The target was the CAI-1 autoinducer sensor kinase/phosphatase CqsS from Planctomycetota.

Target sequence (possibly a single domain): MQPFAKPKRCVIADDVRASRKTVSAWLRQNEFECTEVEDGLLAWDAICEQPPDLLVTDLEMPNLCGLELLEKVRHAENEQIRQIPVLVMTSLRDGQTLNVVRSLGGSGLLHKPLDMQATLSVILNLVAGHDNIRSYSQCVGDAGSPIDGAISPTLRRLLKTVAKHESSG

Starting minibinder sequence: GLTIKERMMQSPRFRKMQKERMAAHADALPGIDFDNDEKLFRFVKKYQEIIVNAFFTQAEIAEFEREVQ

The predicted pose of the binder on its target:
């Protein structure tokens, strides 16, 4: 039996309580310490206070959406934060938005509702330092970007959040 | 020097196309001032990865990057 030297830490950002609690319960059963937050700004604060080994995030959240959170993580001055594996779990089926997540440097992607075994398998691979290209393929499939710069309804909603943050600042 | 991405962002052709695409979707960008190029560019620079990847395909980005190499 190999002892674990130290529990892994995860920040779980999702404004939907049921999915947040479900993922948290699975991870706690698997040697994780979880910080649960309801929005992206609280997630960012937790990440800066003590960088986790994994970020699990939804995309549509108040105060800071998941696209903004992912961008902040990947552009942080702290290298430990920049390298955090980021798993996006989402009910969205919009290939354009999901491809934007990939381009921003998301580490993996799972579509809700989540299966425990599949979710834990992806998470354990990500924490071990393995990319999860398969999870992206399963969620995005062959759905590509819209032709000639068209913006999907989902991406439009996320952009409105980003623009409101600039105008309210 | 500037990185290839930074040179792309400063390219007049890229900036013109980016502005045109964003303006065509102005209802998704409330409060953005398309009549002030300096303010527009600061917004785009602040949210660079989100905006570029929302309005351009990876193939288009690669083409623009090749233009400024």
């Amino acid at each position: 039996m190999q002892p674990f030297a130290k529990p892994k830490r995860c920040v779980i950002a999702d404004d939907v309580r049921a999915s947040r609690k479900t993922v948290s319960a699975w991870l706690r059963q698997n040697e994780f310490e979880c910080t649960e937050v309801e929005d992206g700004l609280l997630a960012w604060d937790a990440i800066c206070e003590q960088p986790p080994d994994l970020l699990v995030t939804d995309l549509e959240m108040p105060n800071l959406c998941g696209l903004e959170l992912l961008e902040k993580v990947r552009h942080a001055e702290n290298e430990q934060i920049r390298q955090i594996p980021v798993l996006v779990m989402t009910s969205l089926r919009d290939g354009q938005t999901l491809n934007v997540v990939r381009s921003l440097g998301g580490s993996g992607l799972l579509h809700k509702p989540l299966d425990m075994q599949a979710t834990l398998s992806v998470i354990l691979n990500l924490v071990a330092g393995h990319d999860n290209i398969r999870s992206y393929s399963q969620c995005v499939g062959d759905a590509g970007s819209p032709i000639d710069g068209a913006i999907s309804p989902t991406l439009r909603r996320l952009l409105k959040t980003v623009a409101k943050h600039e105008s309210s600042g | 020097g500037l990185t290839i991405k930074e040179r792309m962002m400063q390219s007049p052709r890229f900036r013109k196309m980016q502005k045109e695409r964003m303006a065509a979707h102005a209802d998704a960008l409330p409060g953005i001032d398309f009549d002030n190029d300096e303010k527009l560019f600061r917004f785009v620079k602040k949210y660079q990865e989100i905006i570029v990847n929302a309005f351009f395909t990876q193939a288009e980005i690669a083409e623009f990057e090749r233009e400024v190499q």

All structures and changes in binding reported here were predicted by computation, and none was measured.

The first trial paired A28Y with I50V, and the variant was predicted to bind far more weakly than the starting design, which remained the baseline. In the binder, A28 had rested against target R156 and formed a backbone-to-backbone hydrogen bond with target K160, while I50 had contacted target L67, E68, E71 and L104. The variant could not be placed reliably, so crowding by tyrosine and lost packing with the shorter valine were both possible causes.

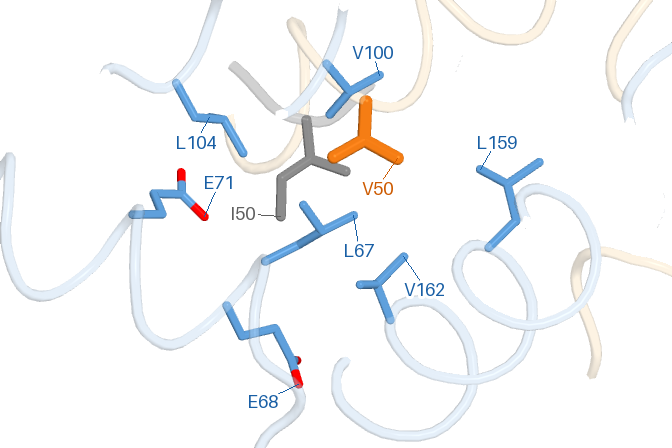
I50V near target L67, E68, E71 and L104, with the old side chain gray, the new one orange and target residues blue, as in all close-ups. Each close-up shows one of several predicted models, with close polar atoms joined by dashes; the text counts only contacts that most of the models share.

Modelling of H25Y against the target placed it above the baseline, and the substitution was carried forward. In the binder's second helix, histidine had touched only target I151. Tyrosine lay against target A150, I151 and R156 and hydrogen-bonded to the backbone of G149 and I151. Its longer ring and hydroxyl appeared to suit the exposed backbone of this target loop.

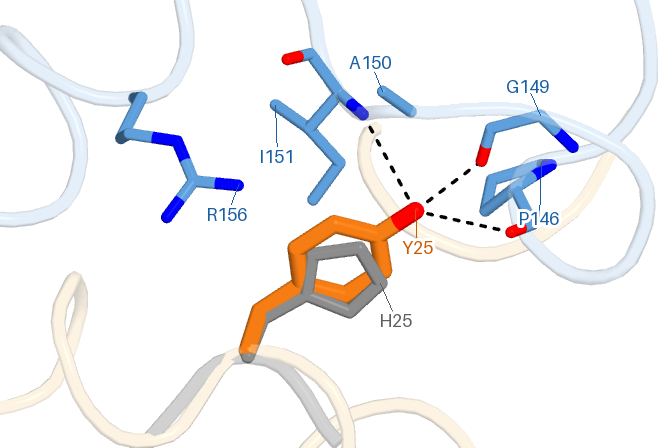
H25Y beside target G149, A150, I151 and R156.

Following A28V and E49Y, predicted binding was greatly reduced, and the baseline stood. Binder E49 had contacted target L104 and made a backbone hydrogen bond to target E71. No dependable complex emerged. Branched valine may have fitted poorly where A28 approached the target backbone, but its effect could not be separated from the tyrosine's.

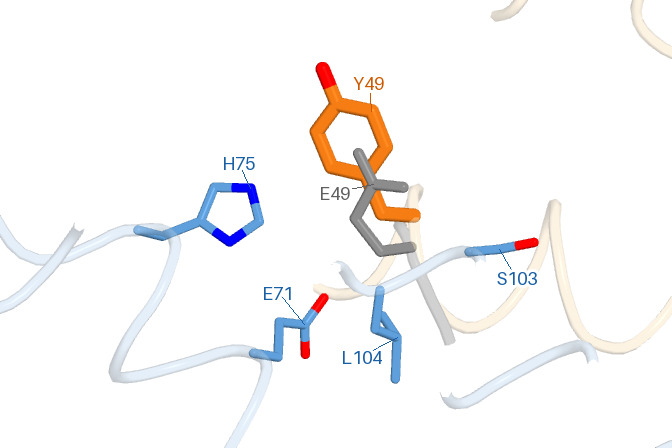
E49Y, laid onto the earlier pose, near target E71, H75, S103 and L104.

With R21K, Y25F, A54G and T57A made together, recognition of the target was expected to deteriorate sharply, and the set was discarded. The binding mode was unresolved. Phenylalanine lacked the hydroxyl of Y25, while glycine removed the methyl group that met target L155 and L159 and could have loosened the binder's fourth helix. Binder R21 and T57 had made little or no contact.

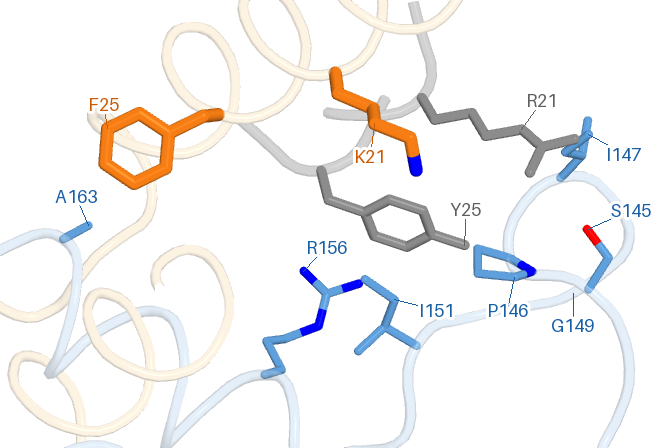
Y25F and R21K, laid onto the earlier pose, near target I147, G149, I151 and R156.

Q18M with Y47H rendered the binder more potent in the prediction, and the pair entered the baseline. Position 18 made no lasting contact before or after. In a binder loop, Y47 had leaned on target V162; histidine kept that contact and hydrogen-bonded to target E71 and E166. Binder E49 gained a hydrogen bond to target H75, though it now sat near the like-charged E71. A compact polar ring between two carboxylates plausibly explained the gain, although Q18M was not tested alone.

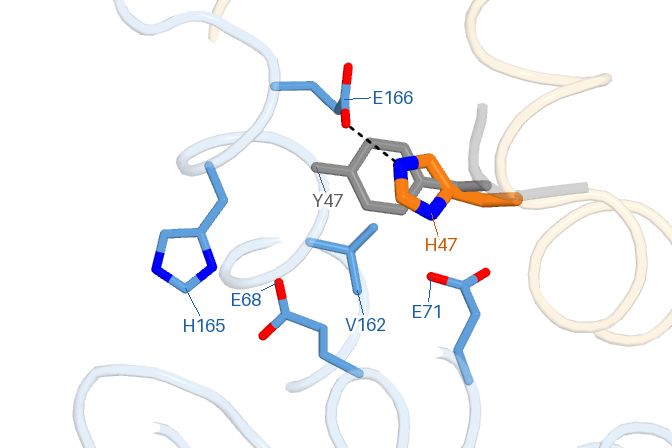
Y47H among target E71, V162 and E166.

The R21I and A28W variant was predicted to bind much more weakly than the baseline and was set aside. Binder R21 had only grazed target I147, whereas A28 sat close against the target helix bearing R156 and K160. Again no trustworthy complex was obtained, consistent with too little room for tryptophan, though R21I may have contributed.

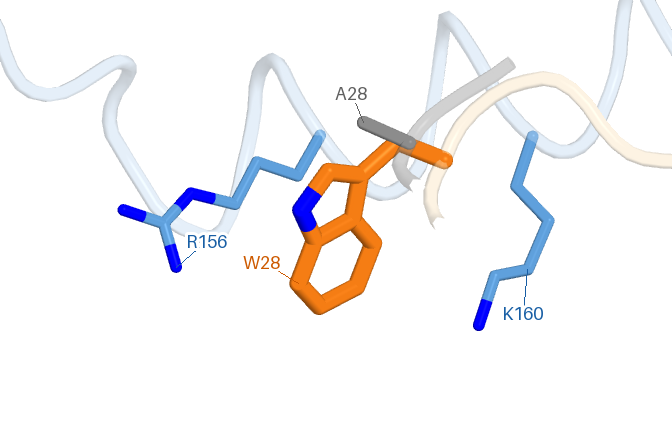
A28W beside target R156 and K160.

Modelling placed H47N below the baseline, so histidine was retained. Asparagine lost the hydrogen bonds to target E71 and E166 and scarcely reached V162, while binder E49 lost its bond to target H75. This single substitution suggested that polarity alone was insufficient, and that the ring's reach and shape mattered.

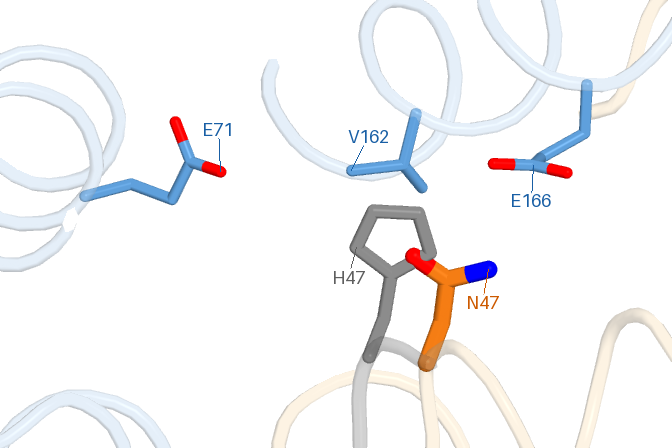
H47N near target E71, V162 and E166.

Following the reversion Y25H, computed binding was essentially unaltered, and tyrosine stayed. Histidine gave up the hydrogen bonds to the backbone of target A150 and I151, but kept one to G149, still touched I151 and bonded to R156. That exchange may have compensated, and it cast doubt on how general the earlier advantage of tyrosine was.

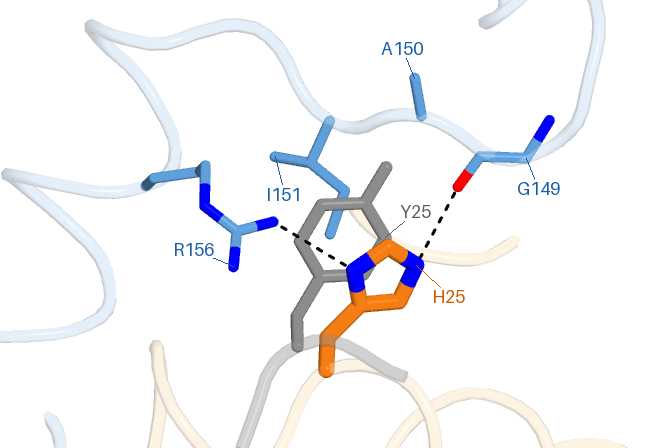
Y25H beside target G149, A150, I151 and R156.

When Y25R, P30I, I32Y and F55M were combined, predicted recognition deteriorated severely, and none was kept. Besides Y25, the set replaced binder P30, which lay against target K160, A163 and K164; I32, which met A163; and F55, which covered I151 and L159. With no reliable placement, the loss could not be assigned, though removing proline may have relaxed the binder loop.

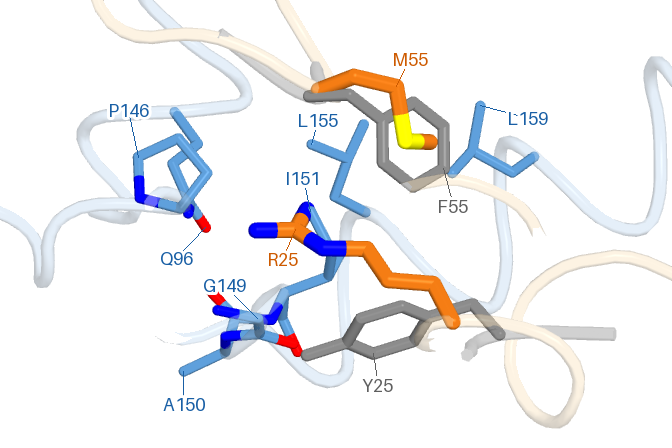
Y25R and F55M, laid onto the earlier pose, near target G149, I151, L155 and L159.

F56K left the binder far less potent in the model and was rejected. Binder F56 had no persistent target contact, and the variant's binding mode was uncertain, so contacts did not explain the result. The phenylalanine may have supported the binder's own fold in a way that charged lysine could not.

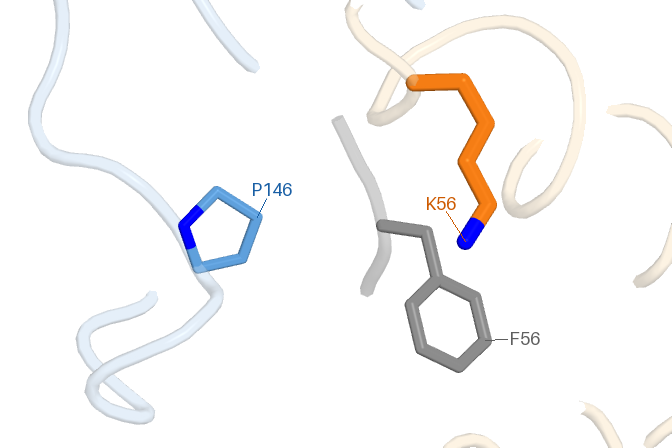
F56K, laid onto the earlier pose, near target P146.

The variant carrying M17L, A23L, N53Y and F64L was predicted to bind more strongly and became the baseline. Only position 53, in the fourth helix, engaged the target. Asparagine had touched target V100 and hydrogen-bonded to S103; tyrosine spread across N99, V100 and S103, with a backbone hydrogen bond to N99. New hydrogen bonds also joined binder Q58 to target N99 and binder E49 to target S103. Broader coverage of this helix was a plausible cause, but the three leucines could have helped indirectly.

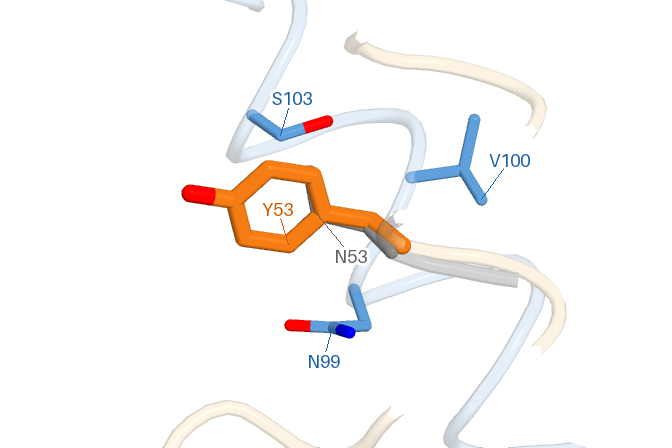
N53Y against target N99, V100 and S103.

Modelling of F43R with H47N put the pair far below the baseline, which was unchanged. Binder F43 had covered target V162, A163 and E166; arginine still touched E166 and bonded to the A163 backbone, but left V162. Asparagine again lost both bonds to the glutamates. Binder L29 and I32 parted from target A163, and the salt bridge from binder K46 to target E166 broke. As H47N alone had cost less, albeit in an earlier baseline, losing the aromatic ring probably added to the damage.

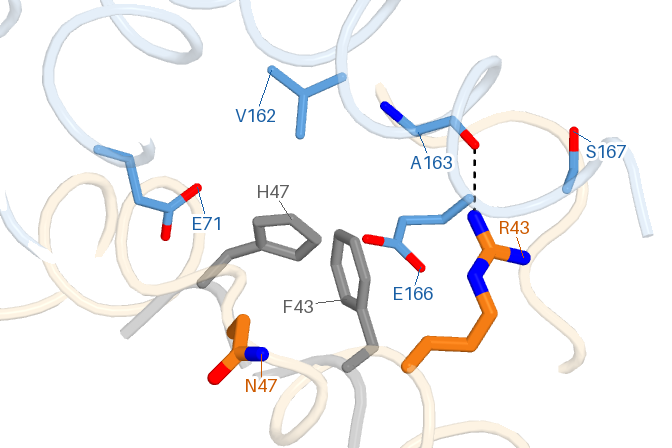
F43R and H47N near target E71, V162, A163 and E166.

Following A28D and A54W, predicted binding was much reduced, and neither was adopted. Aspartate kept the contacts of A28 and added a salt bridge to target R156. Tryptophan extended beyond target L155 and L159 to L67, V100, I151 and L158, while binder P30 lost target A163. These mostly richer contacts did not explain the decline; strain from the large ring or the cost of desolvating aspartate might have outweighed them.

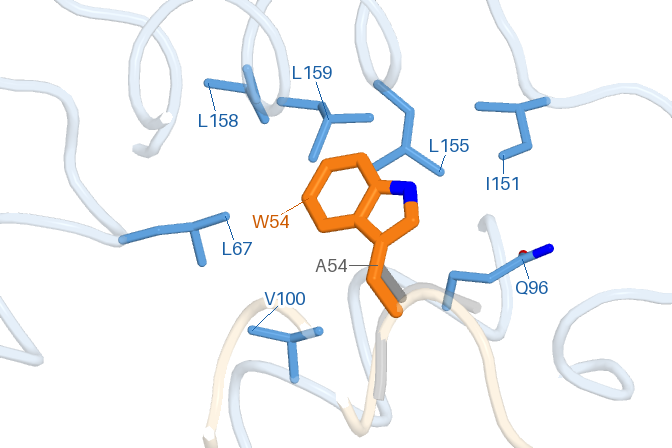
A54W among target L67, V100, I151, L155, L158 and L159.

With I32L, K46L, Y53N and F55L, recognition was expected to deteriorate markedly, and the baseline held. Each substitution gave up something on the target: L32 left A163, L46 could not form the salt bridge to E166, N53 lost N99, and L55 kept I151 but not L159. Binder Q58 also lost its bond to target N99. The decline may have reflected these losses together.

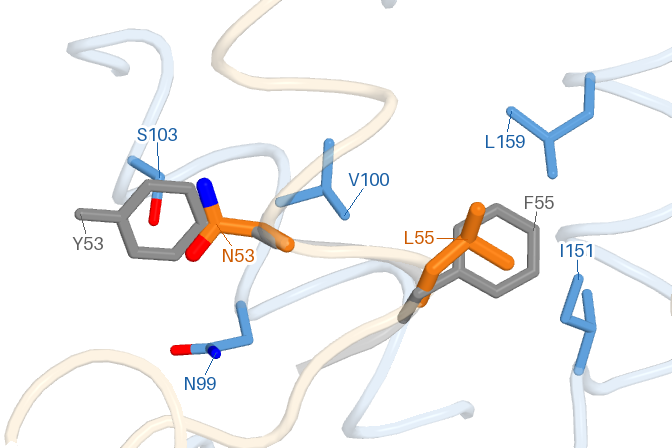
Y53N and F55L near target N99, V100, S103, I151 and L159.

D27L, I50F, T57S and Q58N together made the binder far less potent in the prediction and were dropped. No credible complex was found. Binder I50 had nestled against target L67, V100 and L104, where a rigid phenyl ring might not fit, and asparagine might have been too short for the bond from Q58 to target N99. Binder D27 and T57 had contributed little direct contact.

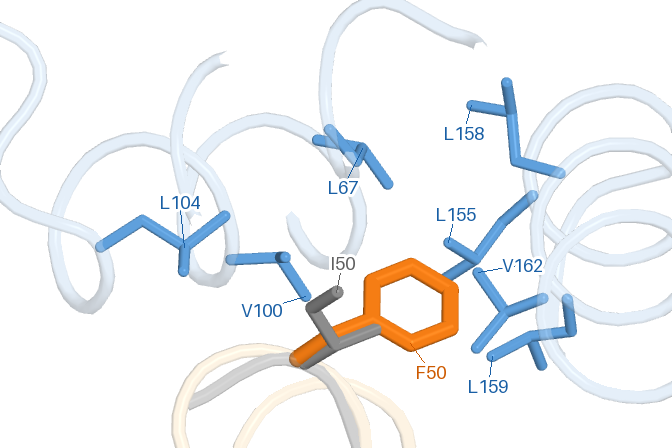
I50F, laid onto the earlier pose, among target L67, V100, L104 and L159.

Y25H, made in the newer baseline, was predicted to bind on par with it and was not taken up. Histidine still touched target I151 but lost the bond to its backbone and the contact with R156. Those interactions therefore seemed dispensable in this background.

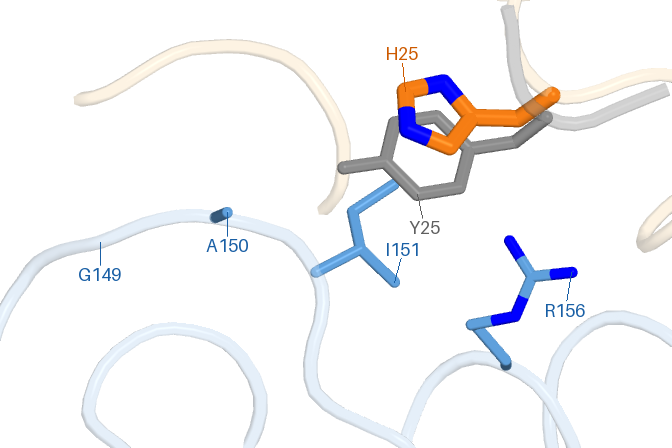
Y25H near target G149, A150, I151 and R156.

Modelling placed the combination of Y25H, H47Y, Q48M and Y53N far below the baseline, and it was not retained. Y47 touched target V162 and E166 without the histidine's hydrogen bonds, N53 lost target N99, and M48 merely brushed target E71. Binder E49 lost its bonds to target H75 and S103. Since Y25H alone had been neutral, the reversions at 47 and 53 were the likeliest causes, although Q48M could not be excluded.

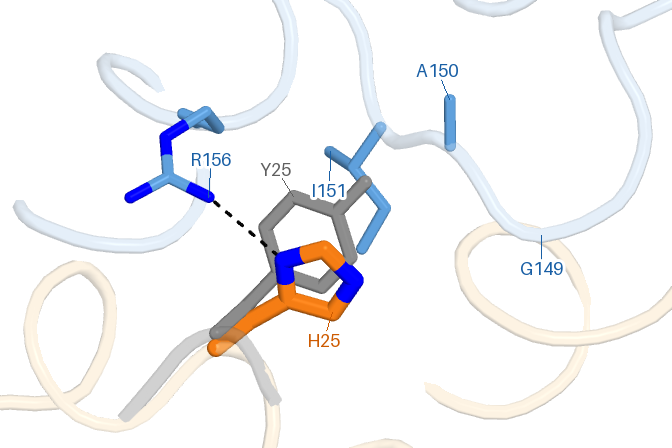
Y25H, one of this trial's substitutions, near target G149, A150, I151 and R156.

The best design thus came from the eleventh trial and carried M17L, Q18M, A23L, H25Y, Y47H, N53Y and F64L. It was predicted to bind far better than the starting design, through a confidently modelled interface.

Final sequence: GLTIKERMMQSPRFRKLMKERMLAYADALPGIDFDNDEKLFRFVKKHQEIIVYAFFTQAEIAELEREVQ

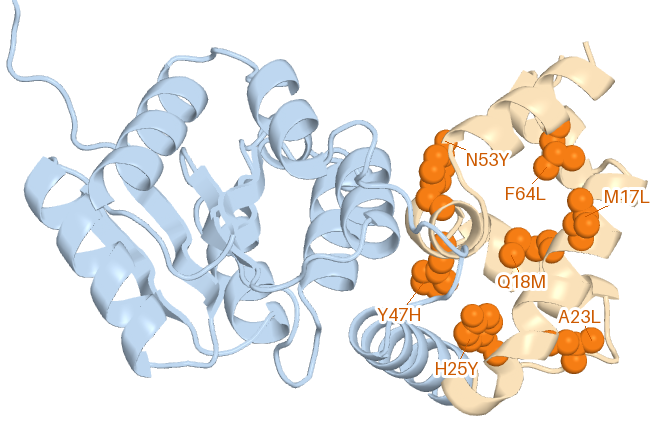
The final complex, with the target pale blue, the binder pale orange and side chains that differ from the start as orange spheres.

Overall, the predictions favored a binder with histidine at 47 bridging target E71 and E166, tyrosine at 53 across target N99, V100 and S103, and tyrosine or, in later designs, histidine at 25 against target I151. Nonpolar side chains carried much of the remaining interface: I50 against target L67, V100 and L104; A54 and F55 around target L159; and L29, P30, I32 and F43 around target A163. Binder K46, E49 and Q58 added polar links to target E166, H75 and N99, respectively.

The predictions disfavored asparagine at 47 and lysine at 56, each tested alone. Every variant that replaced A28, F43, I50, A54 or F55 also fared much worse, although always with other substitutions present. On that less direct evidence, they favored keeping 28 and 54 small, 43 and 55 aromatic and 50 an isoleucine, and avoiding extra bulk even where it added contacts.